Successive Mutations in a Two-Helix Minibinder Against a DUF6013 Family Protein

The target is a DUF6013 family protein from Burkholderiaceae, and the sequence shown may be one domain of it.

Target sequence: MSVHRRSFIESSAAWARVAVCAAALSSVAAYAAPPITVTSKAPADGPTKYTVKVASKVFGNVQETRTISSGQTDDYNWKTAPPGGAVAVPENCPNRSEMTLDPNGAAMRSLSIRLAPVVAADGTATVQMSVQGTAPKGKAAMKAGGKTLQCPQLATLSQIVRFTMPTNGSAKMVALSDGSKVTVSAQR

Starting binder, the first baseline: DSFLDKLQIYLIKIFIKQIKENIDNIEFIRENGDDSEDNREQIKQLKKYLYHHIFMLKLLIYQLINA

In silico complex, binder last:
């Protein structure tokens, strides 16, 4: 009698947790922050070329150029193998859903930089830069289904930085919280 | 269990990140945009997302504390 009642209570609490996690997962997909568009009073002449160069021990050294109109937003995305290649991930690792995987199910480095520039009439850009990154870093024991697995761990980075810069081809260097360096140059 | 605890903590981290991003986006539009209907409507939409994320974050934390 009492064991049966405890089993009902524990099952109901477990189902409630599952339901909340499912709702939260759905909300992540449905309510992800959209790219913004800023309508400004004094728009600049035409779009500007933004070169983003990243120097990072954790996320690698990457570079890309994109043309972005004032008030618009664009994304720089890199998916690269860590030193020594992508890291094997046991299928049942509890943190597997946090990883960026290659087609073989091995963990990769992922870096995303979103730029939102607004260029004033004098050619000065005010830039919001959002940086998101994950990279495999070491392994730790994790319990799954009564077994202990050696699961890759993740170094993560999530940071938003605001700065001003010229649009004459000069570069601006921004240091991130993890010591990574981002160099942005803008050419009208 | 360990899986649900890890998943729930991961989701909490995601919602904190999205809340911060929404707040920063709203501030950026207010500081750098004009007083246009497009900017006002965007801020309204971002606030709607922000309130939803705050609600979900509170629910996730409550469940985790009472687990």

The structures and binding effects described here are all computed estimates, which only experiments could confirm.

1. The first variant carries L4M and E21D, both in the binder's first helix. In the baseline, L4 packs against target R17 and V18, while E21 rests on target A33 and forms a salt bridge with target R114. Applied to the baseline, the pair is predicted to disfavor binding. M4 keeps the contacts of L4 and adds target C21, but D21 only grazes A33 and no longer pairs with R114. The shorter acidic side chain probably gives up a useful charge contact, although the two mutations are not separated here. The baseline is unchanged.

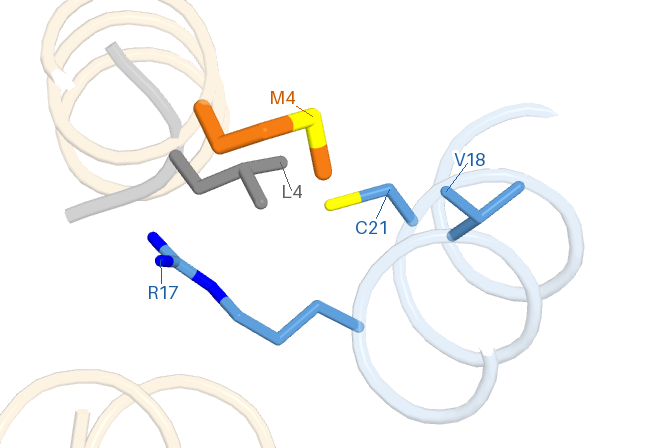
Close-up of L4M with target R17, V18 and C21; the old side chain is gray, the new one orange and the target's residues blue. In every panel, a dashed line is a polar contact in that particular model; the discussion ignores those that don't recur across predictions.

2. The next variant combines D24K, late in helix 1, with G33A, in the loop between the helices. D24 packs on target I160, and its backbone hydrogen-bonds to target R162; G33 makes only slight contact with target V38 and T39. Relative to the baseline, the pair is predicted to weaken the association with the target severely. The model gives no reliable placement for the variant, so its new contacts cannot be read. One plausible cost is the lysine, which would bring a positive charge close to the like charge of R162. The baseline stands.

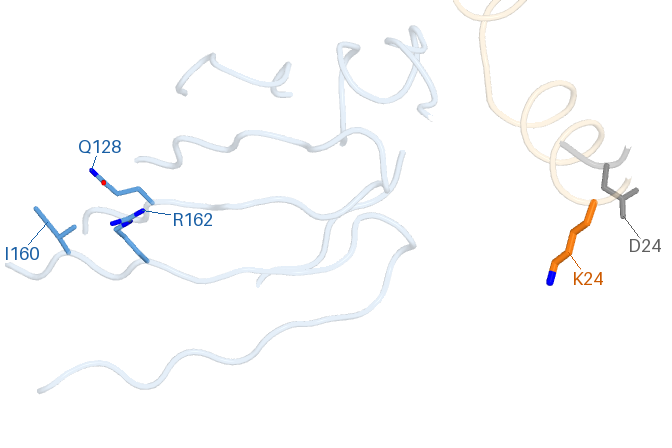
Close-up of D24K with target Q128, I160 and R162.

3. D5N is tested alone. D5 lies near the start of helix 1 and forms a salt bridge with target R17. The mutation is worth a look, because it is predicted to leave binding to the target about where it was. N5 replaces the salt bridge with a hydrogen bond to the same arginine. A neutral polar side chain therefore seems able to stand in for the charged one at this position. The mutation is not carried forward.

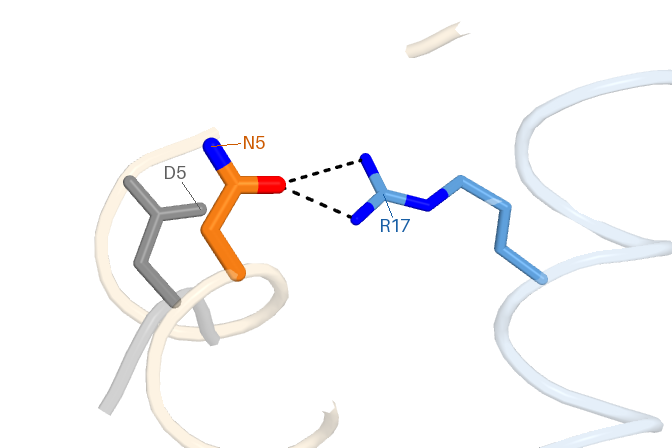
Close-up of D5N with target R17.

4. D34N changes a loop residue that sits over target T39, S40 and K41 and shares a backbone-to-backbone hydrogen bond with T39. The binder with D34N is a weaker predicted hit than the baseline. N34 keeps all of these contacts, and its side chain gains a hydrogen bond to the backbone of S40. The backbones of E31 and N32 also gain hydrogen bonds to K41. Elsewhere, however, E21 loses its salt bridge with target R114, and E31 loses its own with target R162. The loss of two charge pairs may outweigh the local gains. The baseline is kept.

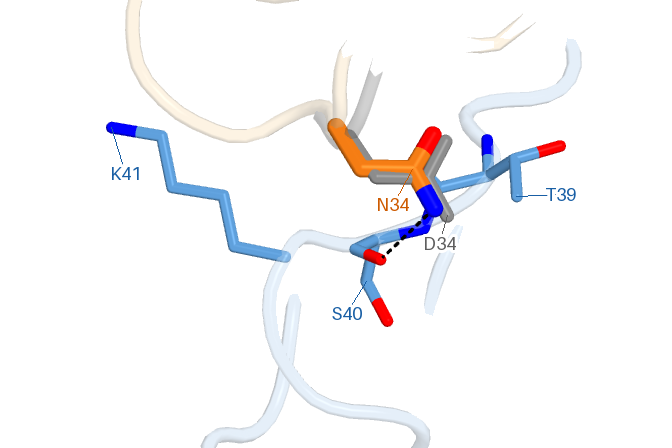
Close-up of D34N with target T39, S40 and K41.

5. This variant joins N22V in helix 1 to H53N in helix 2. N22 lightly touches target A33. H53 packs on target Y31, and its side chain hydrogen-bonds to that residue's backbone. Checked in silico, the pair looks like a binder upgrade. V22 now packs properly on A33, where an apolar side chain is a natural match for alanine. N53 keeps the hydrogen bond but not the packing, and the neighboring H52 loses its packing on target S27. The valine contact is the clearest gain, yet the pair does not show which mutation matters more. Both N22V and H53N enter the new baseline.

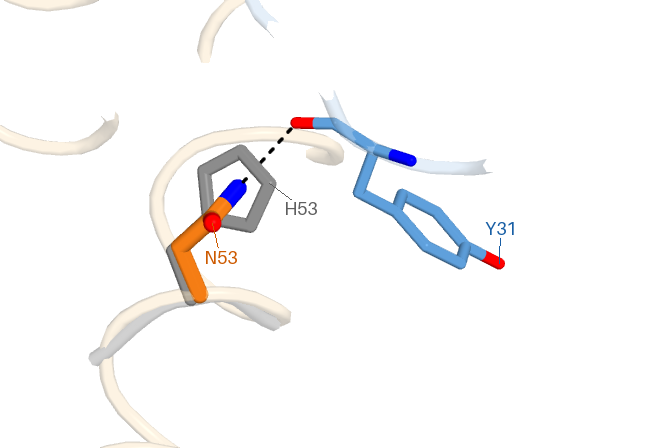
Close-up of H53N with target Y31.

6. E31K, at the end of helix 1, is combined with L46F in helix 2. E31 forms a salt bridge with target R162, and L46 packs on target P34. For this variant, the predicted affinity is sharply decreased relative to the baseline. F46 still packs on P34, but K31 finds no steady partner on the target. Contacts from K6 to target M142, Y10 to target E98 and E21 to target A33 also disappear. Replacing an acid with a base opposite R162 turns attraction into likely repulsion, which may explain much of the loss. Neither mutation is kept.

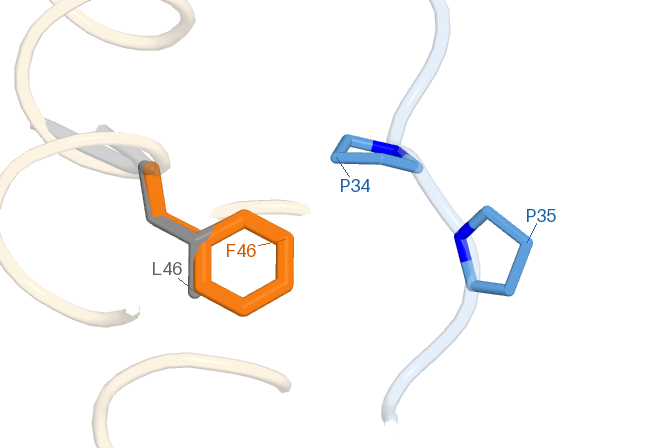
Close-up of L46F with target P34 and P35, the old binder laid onto the new pose.

7. D24S returns to position 24 in helix 1, joined by N39S at the start of helix 2. D24 packs on target I160, with a backbone hydrogen bond to target R162. N39 packs on target T39, and its side chain hydrogen-bonds to the T39 backbone. Applied to the baseline, the pair is predicted to favor binding. S24 keeps the earlier contacts and adds hydrogen bonds to target Q128 and R162, while S39 barely meets T39 and D34 no longer packs on target S40. A small, neutral, polar side chain seems well suited to the ground between Q128 and R162, though the pair leaves the credit shared. D24S and N39S both join the baseline.

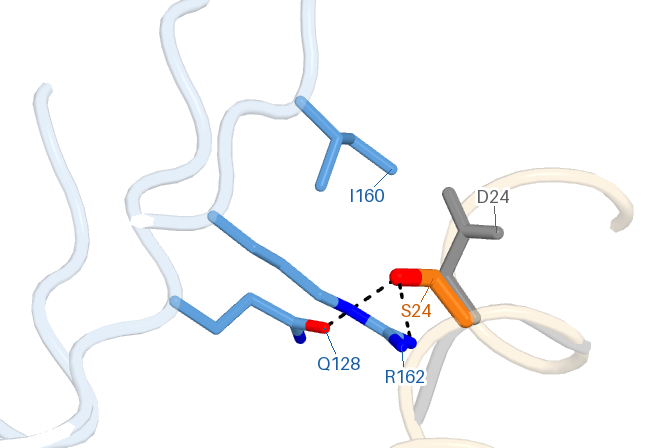
Close-up of D24S with target Q128, I160 and R162.

8. E21I in helix 1 is paired with Q42L in helix 2. E21 now packs on target A33 and I160 and holds its salt bridge with target R114. Q42 packs on target I36, and its side chain hydrogen-bonds to the backbone of target T37. Relative to the baseline, the pair is predicted to weaken the association with the target severely. No dependable pose is available, so the new contacts remain unknown. Both mutations remove polar groups that had partners, and isoleucine in particular cannot answer the charge of R114. The baseline stays as it was.

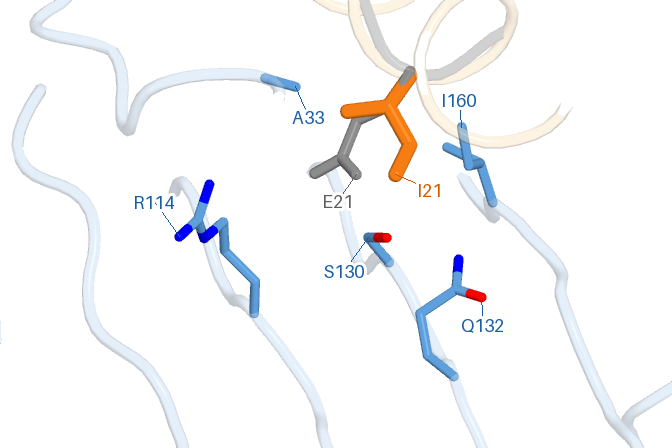
Close-up of E21I with target A33, R114, S130, Q132 and I160, the variant laid onto the earlier design's pose.

9. L4D and F15Q both place a more polar side chain on helix 1. In the current baseline L4 packs on target R17 and C21, and F15 on target A24, S27 and V28. The pair is worth a look, because it is predicted to impair binding to the target severely. Its placement is too uncertain for contacts to be described. A charged side chain in place of leucine beside C21 is a plausible cost, but this variant cannot divide the blame. Neither mutation is retained.

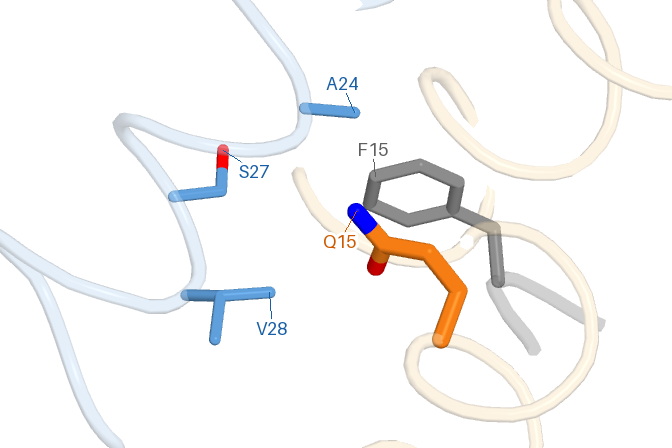
Close-up of F15Q with target A24, S27 and V28.

10. Y10Q and E31D also fall in helix 1. Y10 packs on target E98, and E31 forms a salt bridge with target R162. The binder with both mutations is a much weaker predicted hit than the baseline. Yet Q10 still packs on E98 and adds a hydrogen bond to it, and D31 preserves the salt bridge. The contacts do not explain so large a loss, and the pair does not reveal its source. The baseline is unchanged.

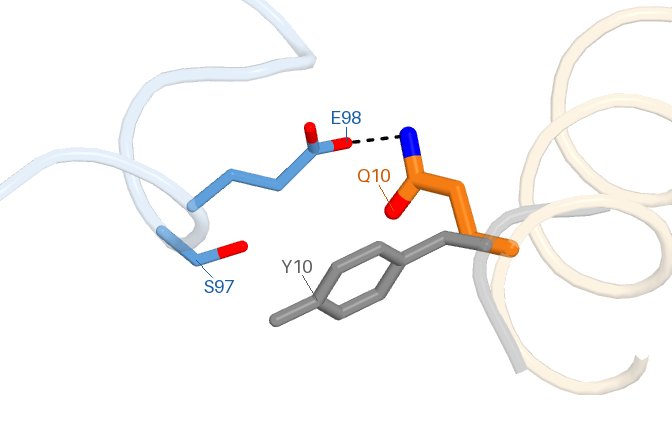
Close-up of Y10Q with target S97 and E98.

11. Q18R and E27Q are two further helix 1 mutations. The Q18 side chain hydrogen-bonds to the backbone of target Y31 and packs on target A32; E27 forms a salt bridge with target R162. Checked in silico, the pair looks like a binder downgrade. R18 keeps the hydrogen bond and packs on target V28 and Y31, whereas Q27 hardly reaches R162. In helix 2, L46 loses target P34, and Y49 loses target Y31 and A32. This loosening of the second helix may contribute, but the two mutations cannot be judged separately. Both are set aside.

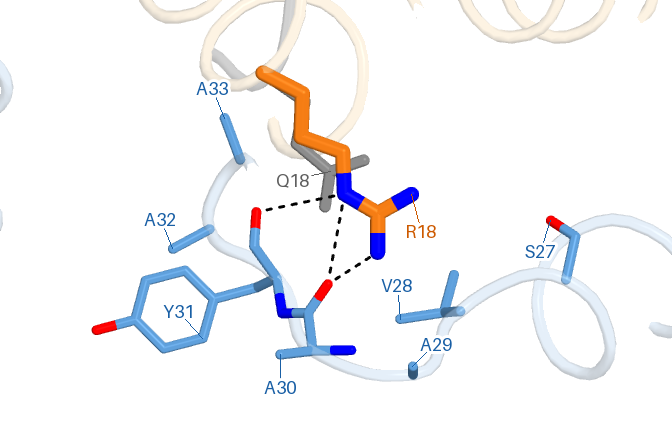
Close-up of Q18R with target S27, V28, A29, A30, Y31, A32 and A33.

12. F15Q reappears, now with H52V in helix 2. F15 packs on target A24, S27 and V28, while H52 hydrogen-bonds to S27 and packs on target Y31. For this variant, the predicted affinity is about matched to the baseline. Q15 only brushes A24 and S27, V52 has no steady contact, and Y49 loses Y31 and target A32. The contacts do not show why these losses cost so little. Since F15Q is tolerated in this pairing, it seems less likely to account alone for the large loss seen alongside L4D. The baseline is kept.

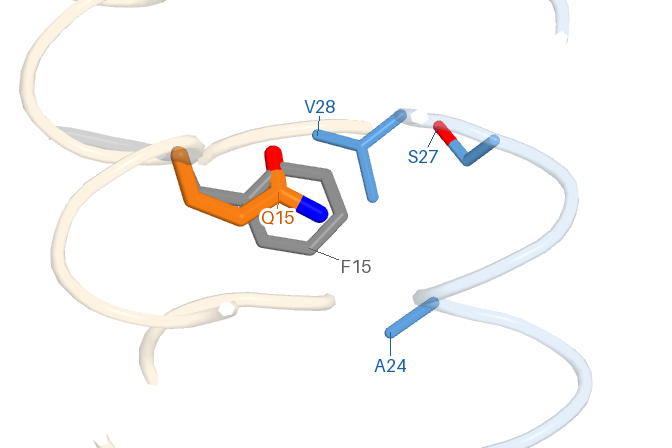
Close-up of F15Q with target A24, S27 and V28.

13. H52V is tried again, with F3M near the start of helix 1. F3 lightly touches target P94, and H52 makes the same contacts with target S27 and Y31 as before. Applied to the baseline, the pair is predicted to be roughly binding-neutral. M3 packs on target N92 and P94, while V52 again lacks a steady partner. The methionine contacts may offset what the histidine gives up, but the net effect is all that can be seen. Neither mutation is adopted.

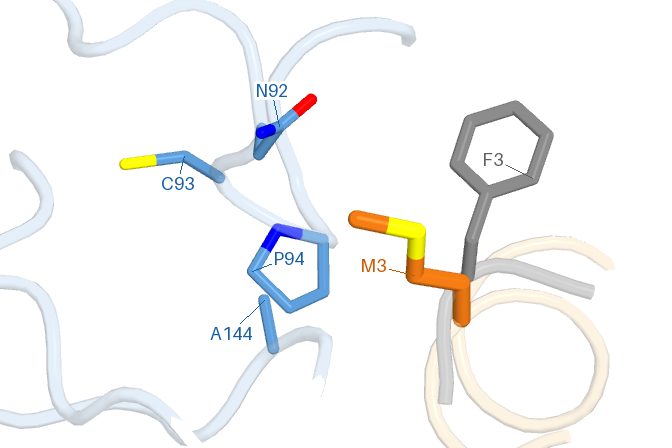
Close-up of F3M with target N92, C93, P94 and A144.

14. E27D stands alone in helix 1, where E27 forms a salt bridge with target R162. Relative to the baseline, it is predicted to leave the association with the target essentially unaltered. D27 keeps the negative charge on a shorter side chain and hardly touches the arginine. E31, which also pairs with R162, may make the contact from position 27 partly redundant. The baseline remains in place.

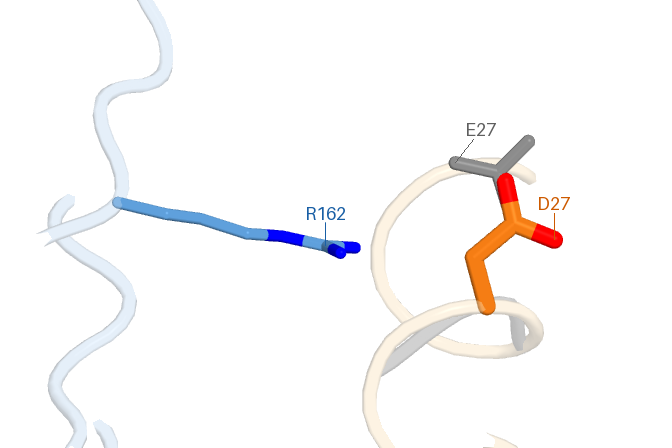
Close-up of E27D with target R162.

15. N25A in helix 1 is combined with I65K near the end of helix 2. N25 packs on target I36 and hydrogen-bonds to target Q128, whereas I65 has no steady contact with the target. The pair is worth a look, because it is predicted to impair binding to the target severely. The variant cannot be placed with confidence. Alanine has no side-chain polar group to offer Q128, which may matter here, but a contribution from I65K cannot be excluded. The baseline is unchanged.

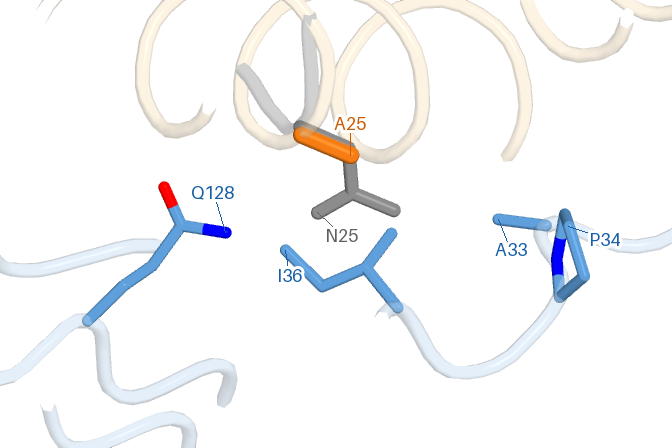
Close-up of N25A with target A33, P34, I36 and Q128, the variant laid onto the earlier design's pose.

16. E27P in helix 1 is joined by L59Y in helix 2. E27 has its salt bridge with target R162, and L59 packs on target V20. The binder with both mutations is a much weaker predicted hit than the baseline. Again no trustworthy pose exists from which to read contacts. Proline is poorly suited to the interior of a helix, so E27P may disturb the helix itself, though L59Y could also contribute. Neither is carried forward.

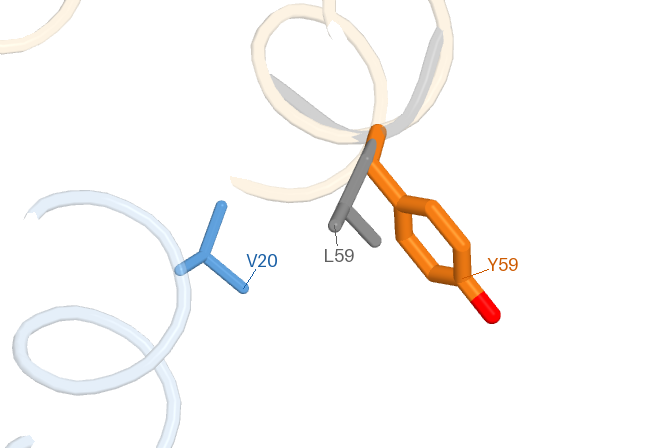
Close-up of L59Y with target V20.

17. D38F is a single mutation at the start of helix 2, where D38 has no steady contact with the target. Checked in silico, it looks like a binder upgrade. F38 packs on target T37 and T39, and D34 and S39 each gain a hydrogen bond to T39. The large aromatic side chain probably supplies an apolar surface for the threonines, where aspartate supplied nothing. As the only change, D38F accounts for the predicted gain, and it joins the baseline.

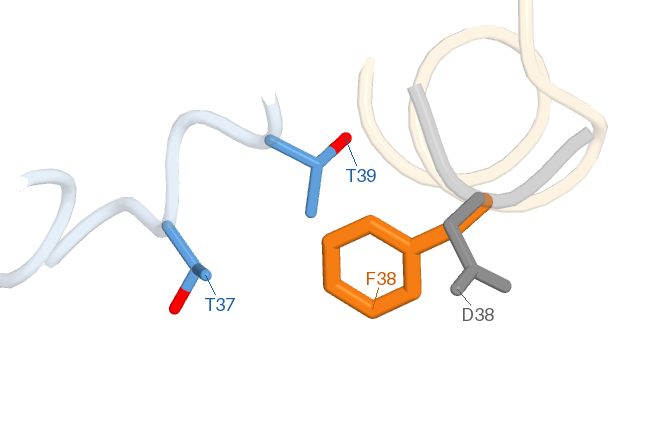
Close-up of D38F with target T37 and T39.

18. L4N in helix 1 is paired with Q42Y in helix 2. L4 packs on target R17; Q42 packs on target I36, and its side chain hydrogen-bonds to the backbone of target T37. For this variant, the predicted affinity is sharply decreased relative to the baseline. The pose is too uncertain to show what replaces those contacts. Asparagine gives up the apolar character of leucine, and tyrosine is much bulkier than glutamine; either could be responsible. The baseline stays as it was.

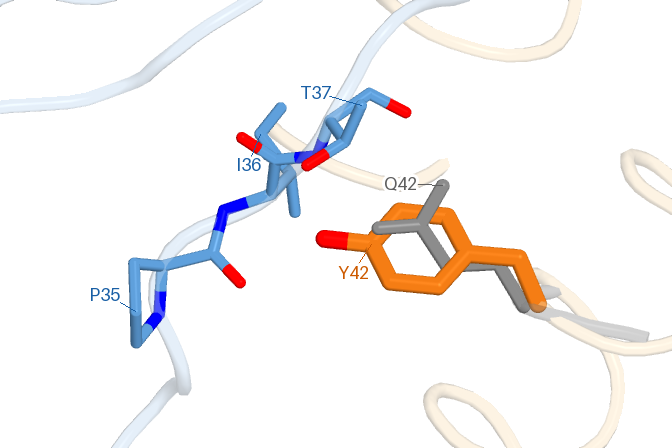
Close-up of Q42Y with target P35, I36 and T37, the variant laid onto the earlier design's pose.

The best design overall is therefore the baseline set by D38F, which carries N22V, D24S, D38F, N39S and H53N. It is predicted to bind far better than the starting binder, with a confidently modelled interface.

Final binder: DSFLDKLQIYLIKIFIKQIKEVISNIEFIRENGDDSEFSREQIKQLKKYLYHNIFMLKLLIYQLINA

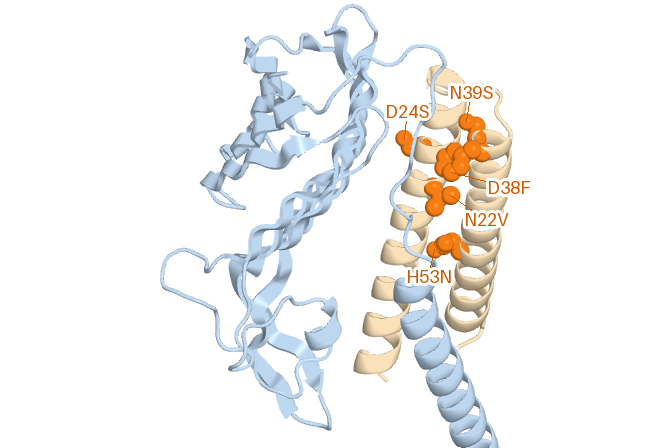
The whole final complex, with the target pale blue, the binder pale orange and the side chains that differ from the start shown as orange spheres.

For this target, the predictions favor a binder whose two helices offer apolar side chains to the target's own helices. L7, L11, I14 and F15 of the first helix meet C21, A24, L25, S27 and V28, and M56, L59 and L60 of the second meet V20 and A24. F28 fills a further patch around V38, A116, V118 and V127. Most of these positions are untested, and F15Q is tolerated in one pairing, so not every contact need be essential. Position 4 appears to want an apolar side chain: both polar replacements accompany large losses, though never alone.

Around this core, the target's arginines call for acidic or neutral polar partners. E21 faces R114, and E31 faces R162; shortening or removing the acid at 21, or reversing the charge at 31, goes with predicted losses in paired variants. Position 27 tolerates a shorter acid, and position 5 a neutral amide. At position 24, serine appears in an improved pair and lysine in a very poor one. N25 is best left to serve Q128, and Q42 to serve T37, until each is tested alone.

At the edges, V22 suits A33 and F38 suits T37 and T39, the latter being the one gain isolated to a single mutation. The predictions advise against placing lysine near R162, proline within the first helix, or apolar side chains where a polar partner would be abandoned.